Engineer: An aspartate lies beside a lysine on a largely hydrophobic sheet of our target, a bacterial reactive intermediate/imine deaminase.

The target sequence is MPLQSIQTDKAPAAIGPYSQGIAAGPLRFVSGQLGLDPATGKLVGEEFSDQVRQALQNLHRIVEAGGDSLRQVAAVDVFLTDIGKFAEFNEIYKEFFSGHRPARAVVEVSALPIGAQVEVKCIVYSETA

Our 63-residue starting minibinder is MTAEELLEIVESNDFNPVIRDYLYTMLASLRNDPFMSPEDRQFYLDLIELIIAVAIEYEEQGH

In silico complex, binder last:
């Protein structure tokens, strides 16, 4: 069965030769999301919390475009340029998932594209194929 | 399977590049995440195995 692209205008456009997400059978792979405004393609601002909220919202829109809900997110990978902001990230993250608790990895990186402070990506396990 | 055994499988197969990148990301997270709980570690290992199984079914025969 072929891979299928996931696309939505409600999240930042994919630039280059990749998709916002792909589907492979019951699995969805959502490409890394930065705190970009979907309309402008630019960072929403310099504030860490604003970037976190926007990055998670972008992720959410792509999950929905694949036909799924946040409750079907199985794993989330989080990249921070400053691990010292983990507690702040975590408060927003907990509210975003609203009691759902995907498996999660959080790592610190030296830099993210365009000076972003946070990137999130996820794997969705869709219902029975 | 151990993370090392899973990495060997990823390196010895010609998976779709998007799936390979996700597998490498997850394996790196197992190594580098200071906050991952034991339960999340086991879930990542199980999920990597599932992704590999799906990838073999979808991809390996076609190239």
């Amino acid at each position: 069965m072929p891979l299928q692209s996931i696309q939505t205008d409600k999240a930042p456009a994919a630039i280059g030769p990749y998709s916002q997400g792909i589907a492979a059978g019951p699995l969805r792979f959502v490409s890394g999301q930065l705190g970009l405004d979907p309309a402008t393609g630019k960072l929403v601002g310099e504030e860490f919390s604003d970037q976190v909220r926007q990055a998670l919202q972008n992720l959410h829109r792509i999950v929905e475009a694949g036909g799924d809900s946040l409750r079907q997110v199985a794993a989330v990978d989080v990249f921070l340029t400053d691990i010292g902001k983990f507690a702040e990230f975590n408060e927003i993250y907990k509210e975003f998932f609203s009691g759902h608790r995907p498996a999660r990895a959080v790592v610190e990186v030296s830099a993210l594209p365009i000076g972003a402070q946070v990137e999130v990506k996820c794997i969705v396990y869709s219902e029975t194929a | 399977m151990t993370a090392e055994e899973l990495l060997e499988i990823v390196e010895s197969n010609d998976f779709n590049p998007v799936i390979r990148d996700y597998l490498y990301t997850m394996l790196a997270s197992l190594r580098n995440d200071p906050f991952m709980s034991p339960e999340d570690r086991q879930f990542y290992l199980d999920l990597i195995e599932l992704i590999i199984a799906v990838a073999i079914e979808y991809e390996e025969q076609g190239h």

Analyst: Those are the target's Asp77 and Lys121. Every structure and outcome here is computed, not measured.

Engineer: If we introduce D33I and M36W, should we expect improvement?

Analyst: No, expect a steep decline. Binder loop residues Asp33 and Met36 both rest on target Ala105, and Asp33 hydrogen-bonds to the Val106 backbone. The bulkier pair may not fit, but no reliable pose emerges to confirm that.

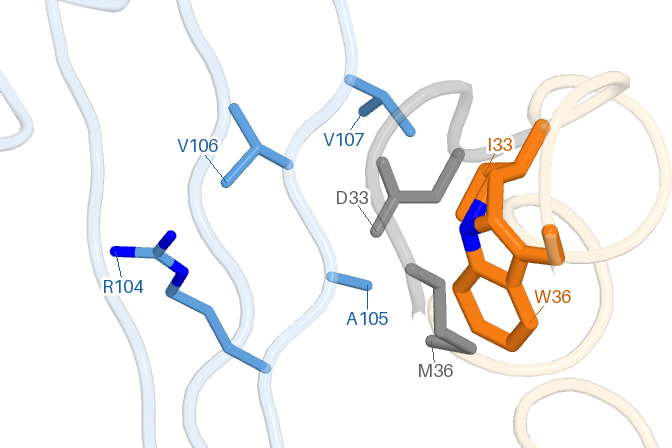
D33I and M36W near target Ala105 and Val106, with old side chains gray, new ones orange and target residues blue. In every panel, a dashed line is a polar contact in that particular model; some don't hold up in repeat predictions, and the text doesn't count them.

Engineer: What do you predict for S29K, D33M, D40Q and E59M?

Analyst: Probably much weaker engagement, with no dependable pose. The mutations replace binder Ser29, Asp33 and Asp40, which hydrogen-bond to target Asp77 and the Val106 and Arg104 backbones, respectively. Longer side chains may spoil that close fit.

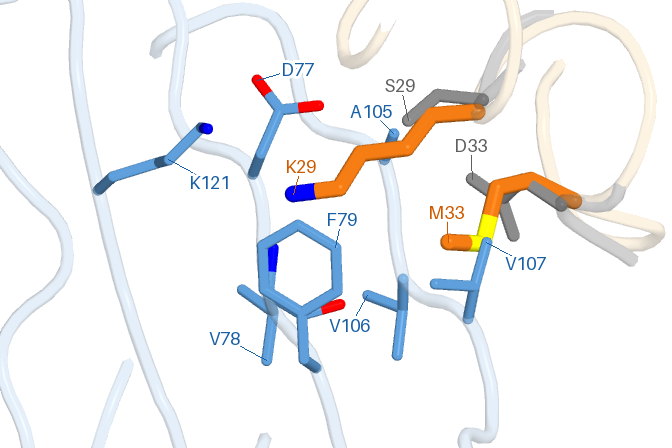
S29K and D33M, overlaid on the earlier pose, near target Asp77 and Val106.

Engineer: What is your verdict on V18I, D33A and L50F?

Analyst: Favourable; predicted binding goes up, making this design the baseline. Binder Ile18 keeps the contact with target Ile22. Ala33 gives up the hydrogen bond but stays against target Ala105. The larger Phe50 reaches target Pro26 and Leu27 as well as Tyr125, plausibly burying more hydrophobic surface.

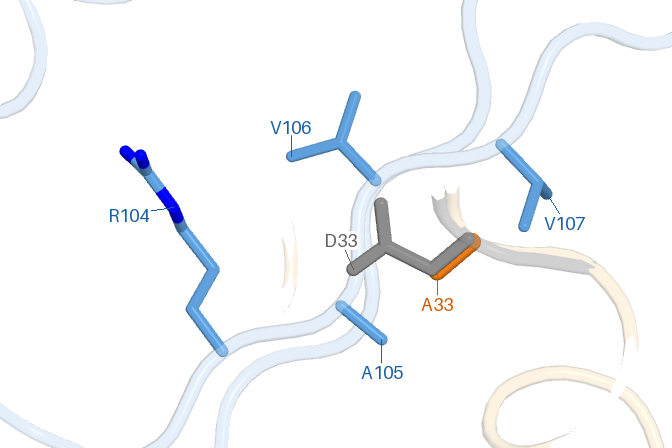
D33A beside target Ala105 and Val106.

Engineer: Does the N16H, M26Y, Y44M design gain or lose affinity against that baseline?

Analyst: It loses a great deal of predicted affinity and has no trustworthy pose. Binder Asn16 only grazes target Leu3 and Met26 touches Ile123, while Tyr44 hydrogen-bonds to Asp77 and the sheet backbone. Losing those bonds could matter, but the mutations are not separated.

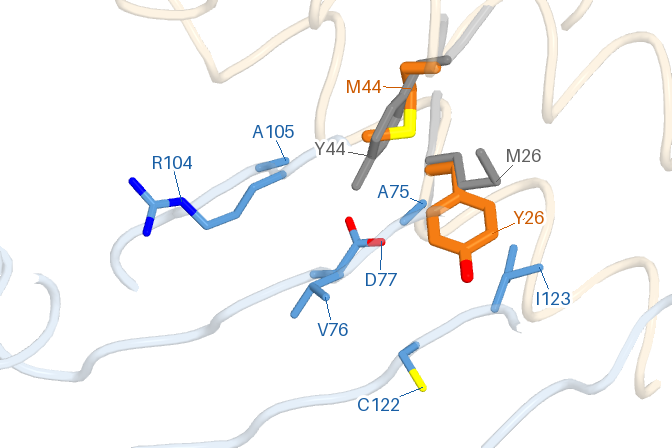
Y44M and M26Y, overlaid on the earlier pose, near target Asp77 and Ile123.

Engineer: Do D21N, Y22H, F35L and D40N weaken the interaction?

Analyst: Yes, the modelled interaction weakens. Binder Asn21 changes little and His22 hydrogen-bonds to target Lys121. However, Leu35 loses the phenylalanine's contacts with target Ile83 and Phe86, and Asn40 drops the bond to the Arg104 backbone. Binder Ser29 also releases Asp77.

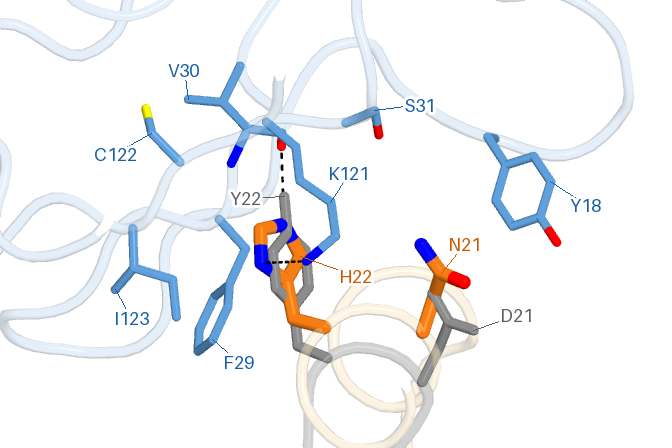
Y22H and D21N near target Phe29 and Lys121.

Engineer: What affinity change is expected for I18Y, S29E, N32L and M36Y?

Analyst: A decrease. Binder Tyr18 gains a hydrogen bond to target Ser31, but Glu29 puts a negative charge beside Asp77, where serine made a hydrogen bond, which is likely repulsive. Tyr36 leaves target Ala105, and Leu32 stays marginal.

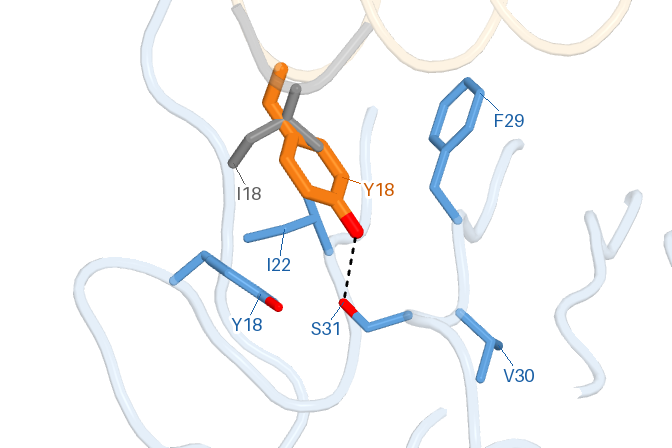
I18Y near target Ile22, Phe29 and Ser31.

Engineer: Should we expect improvement from M26Y, P34V, Y44M and Y58W?

Analyst: Yes, improvement is expected, and this becomes the baseline. Binder Tyr26 lies against target Asp77, Lys121 and Ile123 and hydrogen-bonds to the Cys122 backbone, while Met44 keeps only Ala75. Unlike proline, Val34 has a backbone NH, and both it and Phe35 now pair with target Val106, backbone to backbone. Trp58 covers target Met1 and Ala24. M26Y and Y44M fared badly alongside N16H, so their company evidently matters.

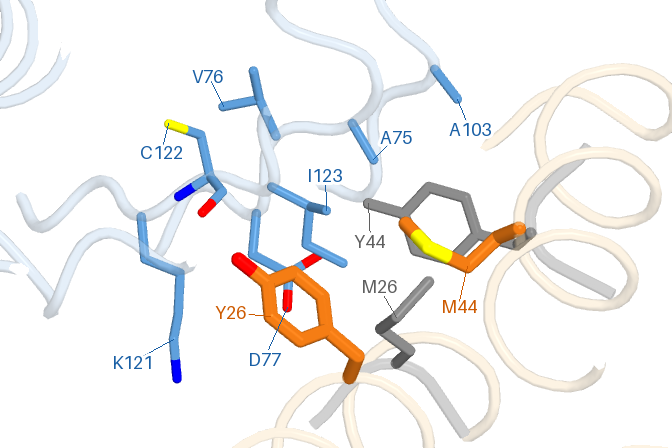
Y44M and M26Y near target Ala75, Asp77 and Cys122.

Engineer: How would F35L, M44Y and F50L affect engagement?

Analyst: It is probably much weaker. Binder Tyr44 regains its bond to target Asp77, but Leu35 loses Ile83, and Met36 slips off Arg104. Leu50 still touches target Tyr125. Smaller hydrophobic side chains may cover less surface, though the contacts hardly explain so large a drop.

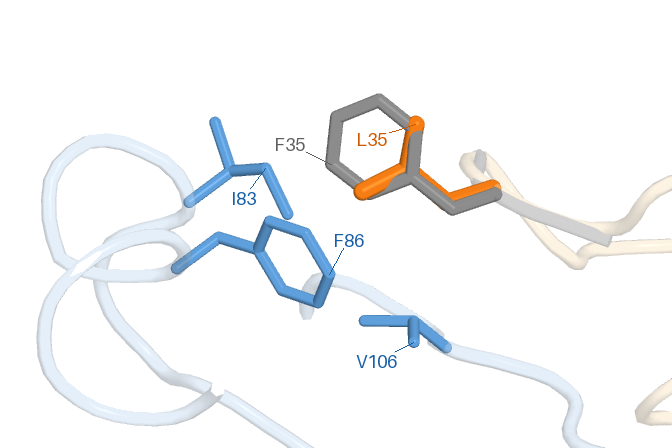
F35L beside target Ile83, Phe86 and Val106.

Engineer: How do you judge Y22R and A33K?

Analyst: Strongly unfavourable; predicted binding falls and no clear pose remains. Binder Tyr22 touches target Ile22 and Phe29 and bonds to Ser31. Arginine there might be repelled by nearby Lys121, while lysine may be too long to replace Ala33 against target Ala105.

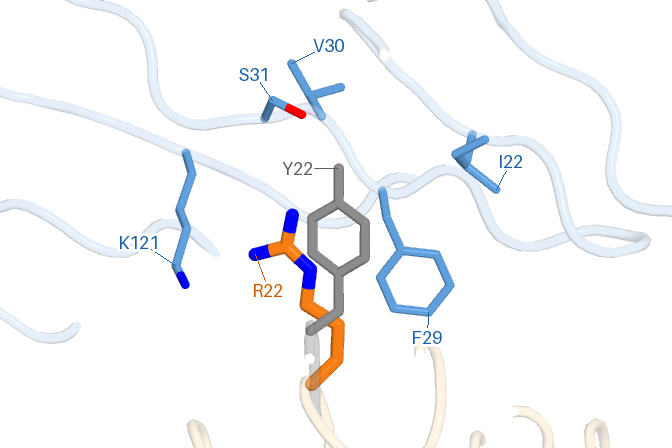
Y22R near target Phe29, Ser31 and Lys121.

Engineer: Is affinity gained or lost with I18F, A33R, V34A and F35Y?

Analyst: Much is lost in the prediction, along with any credible pose. Binder Ile18 normally meets target Leu3 and Ile22, and residues 33 to 35 lie along Ala105, Val106 and Ile83. Arginine could crowd that loop, while alanine offers Ile83 less than valine does.

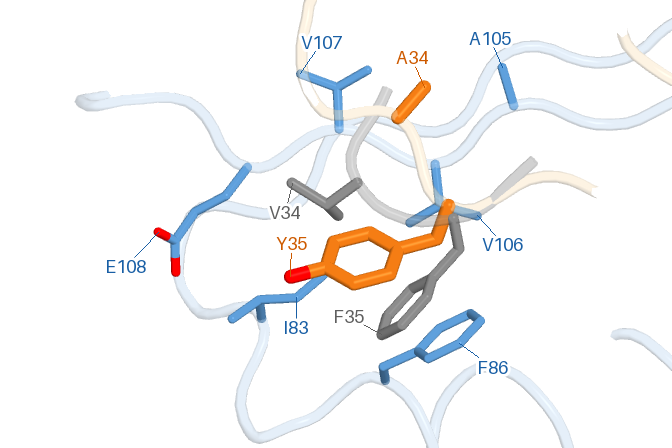
F35Y and V34A near target Ile83, Phe86 and Val106.

Engineer: Would A33L, V34I, F43I and I51S weaken the interaction?

Analyst: Yes, sharply in the model, leaving the pose unresolved. The binder loop gains bulk, Phe43 loses the ring that covers target Ala74 and Ala103, and a small polar serine replaces Ile51 against target Leu27 and Phe29. Any of these could contribute.

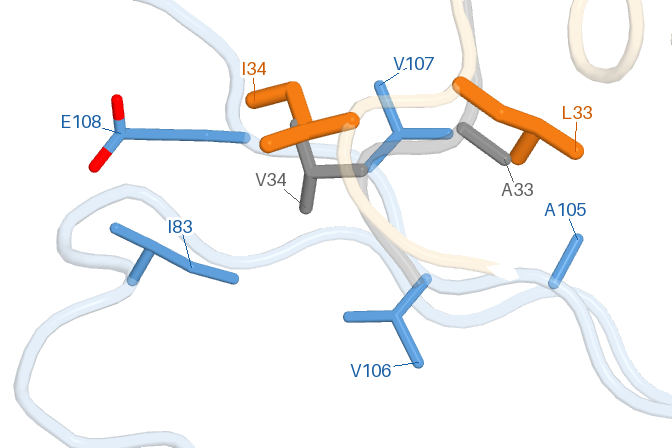
V34I and A33L near target Ile83 and Ala105.

Engineer: What is the expected affinity change for Y22W, F35Y, L47I and W58Y?

Analyst: A large decrease. Binder Trp22 lacks tyrosine's bond to target Ser31, and Tyr58 loses Ala24 and Gly25. Tyr35 and Ile47 keep their predecessors' partners, so the contacts only partly account for the fall.

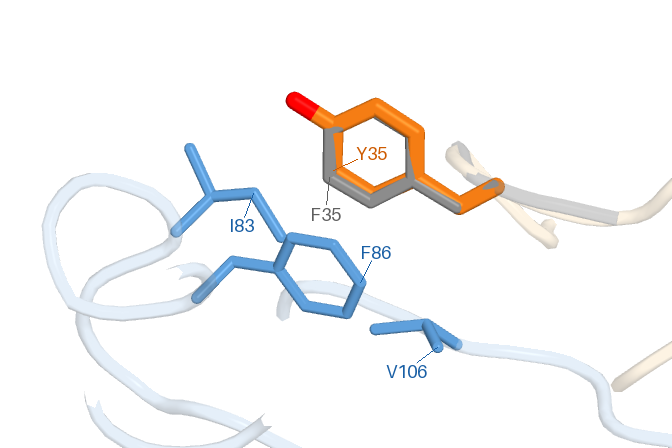
F35Y beside target Ile83, Phe86 and Val106.

Engineer: Should I18H and F43P improve the binder?

Analyst: No, expect a major decline, with no settled pose. Histidine makes binder position 18 more polar against target Leu3 and Ile22. Proline removes the ring over target Ala74 and Ala103 and may disrupt the binder's third helix.

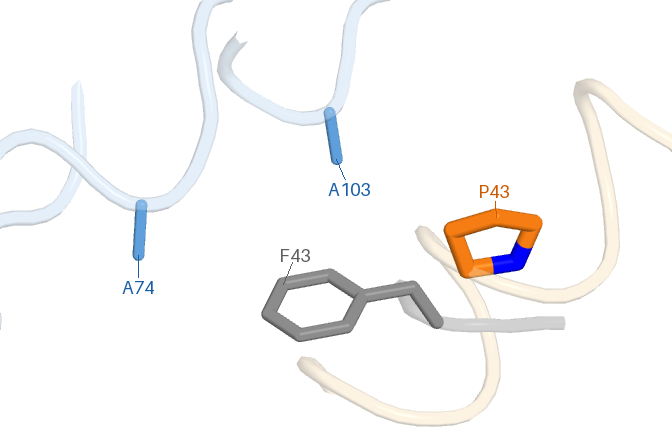
F43P near target Ala74 and Ala103.

Engineer: What consequence do you predict for Y22E and E59N?

Analyst: Probably stronger engagement, so both enter the baseline. Binder Glu22 gives up target Ile22 and Ser31 but keeps Phe29 and forms a salt bridge with Lys121. Position 59 has no lasting contact before or after, so the charge pairing is the likelier cause.

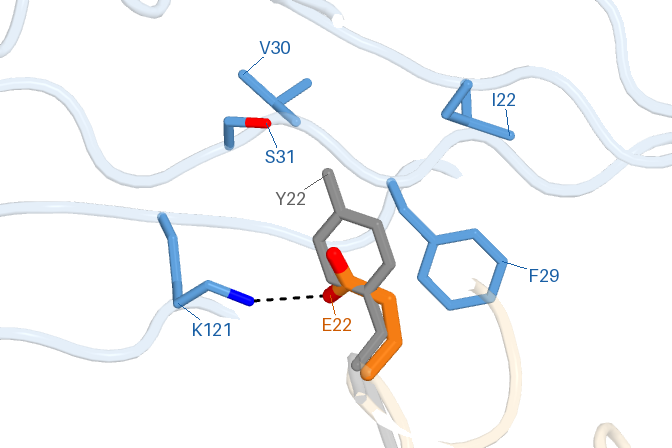
Y22E near target Phe29 and Lys121.

Engineer: What verdict do S29V, V34H and F43S get?

Analyst: Very unfavourable; computed binding drops and the pose is uncertain. Valine cannot make binder Ser29's side-chain bond to target Asp77. His34 and Ser43 put polar groups where hydrophobic ones meet target Ile83, Ala74 and Ala103, which probably adds to the cost.

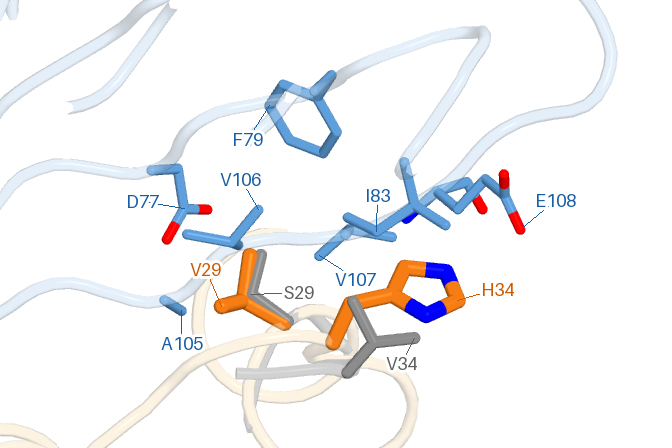
V34H and S29V, overlaid on the earlier pose, near target Asp77 and Ile83.

Engineer: Does the E11K, S37G, V54T design gain or lose affinity?

Analyst: It loses predicted affinity. Binder positions 11 and 37 stay off the target, and Thr54 picks up target Pro26 and Leu27. However, binder Phe35 loses its backbone bond to Val106, and Met36 leaves Arg104. Glycine may loosen their loop.

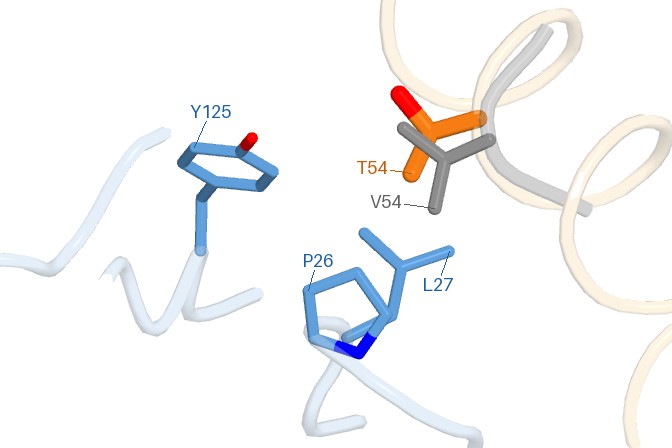
V54T near target Pro26, Leu27 and Tyr125, with the old binder overlaid on the new pose.

Engineer: Which design is best overall?

Analyst: The one carrying V18I, Y22E, M26Y, D33A, P34V, Y44M, L50F, Y58W and E59N. It has a confidently modelled interface and is predicted to bind far better than the start.

Its sequence is MTAEELLEIVESNDFNPIIRDELYTYLASLRNAVFMSPEDRQFMLDLIEFIIAVAIEWNEQGH

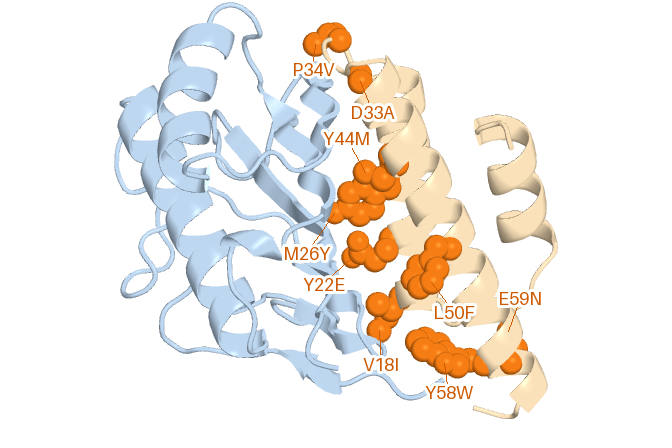
The final complex, with the target pale blue, the binder pale orange and side chains that differ from the start as orange spheres.

Engineer: So what does this target want from a binder?

Analyst: The predictions favour a polar centre with hydrophobic surroundings, though the mutations came in groups, so individual preferences are inferred. At the centre, binder Glu22 pairs with target Lys121, Ser29 bonds to Asp77, and Tyr26 reaches the Cys122 backbone.

In the binder loop, they favour a small residue at 33, with Val34 and Phe35 pairing with the target's Val106 backbone and covering Ile83 and Phe86. Nearby, binder Asp40 bonds to the Arg104 backbone. Hydrophobic side chains suit binder positions 18, 19, 43, 44, 47, 50, 51 and 58, spread from target Ala74 and Ala103 across Ile123, Phe29 and Leu27 to Leu3 and Met1.

The predictions argue against bulk at binder position 33, positive charge near target Lys121, negative charge beside Asp77, and replacing the binder's Ser29, Phe35 or Phe43.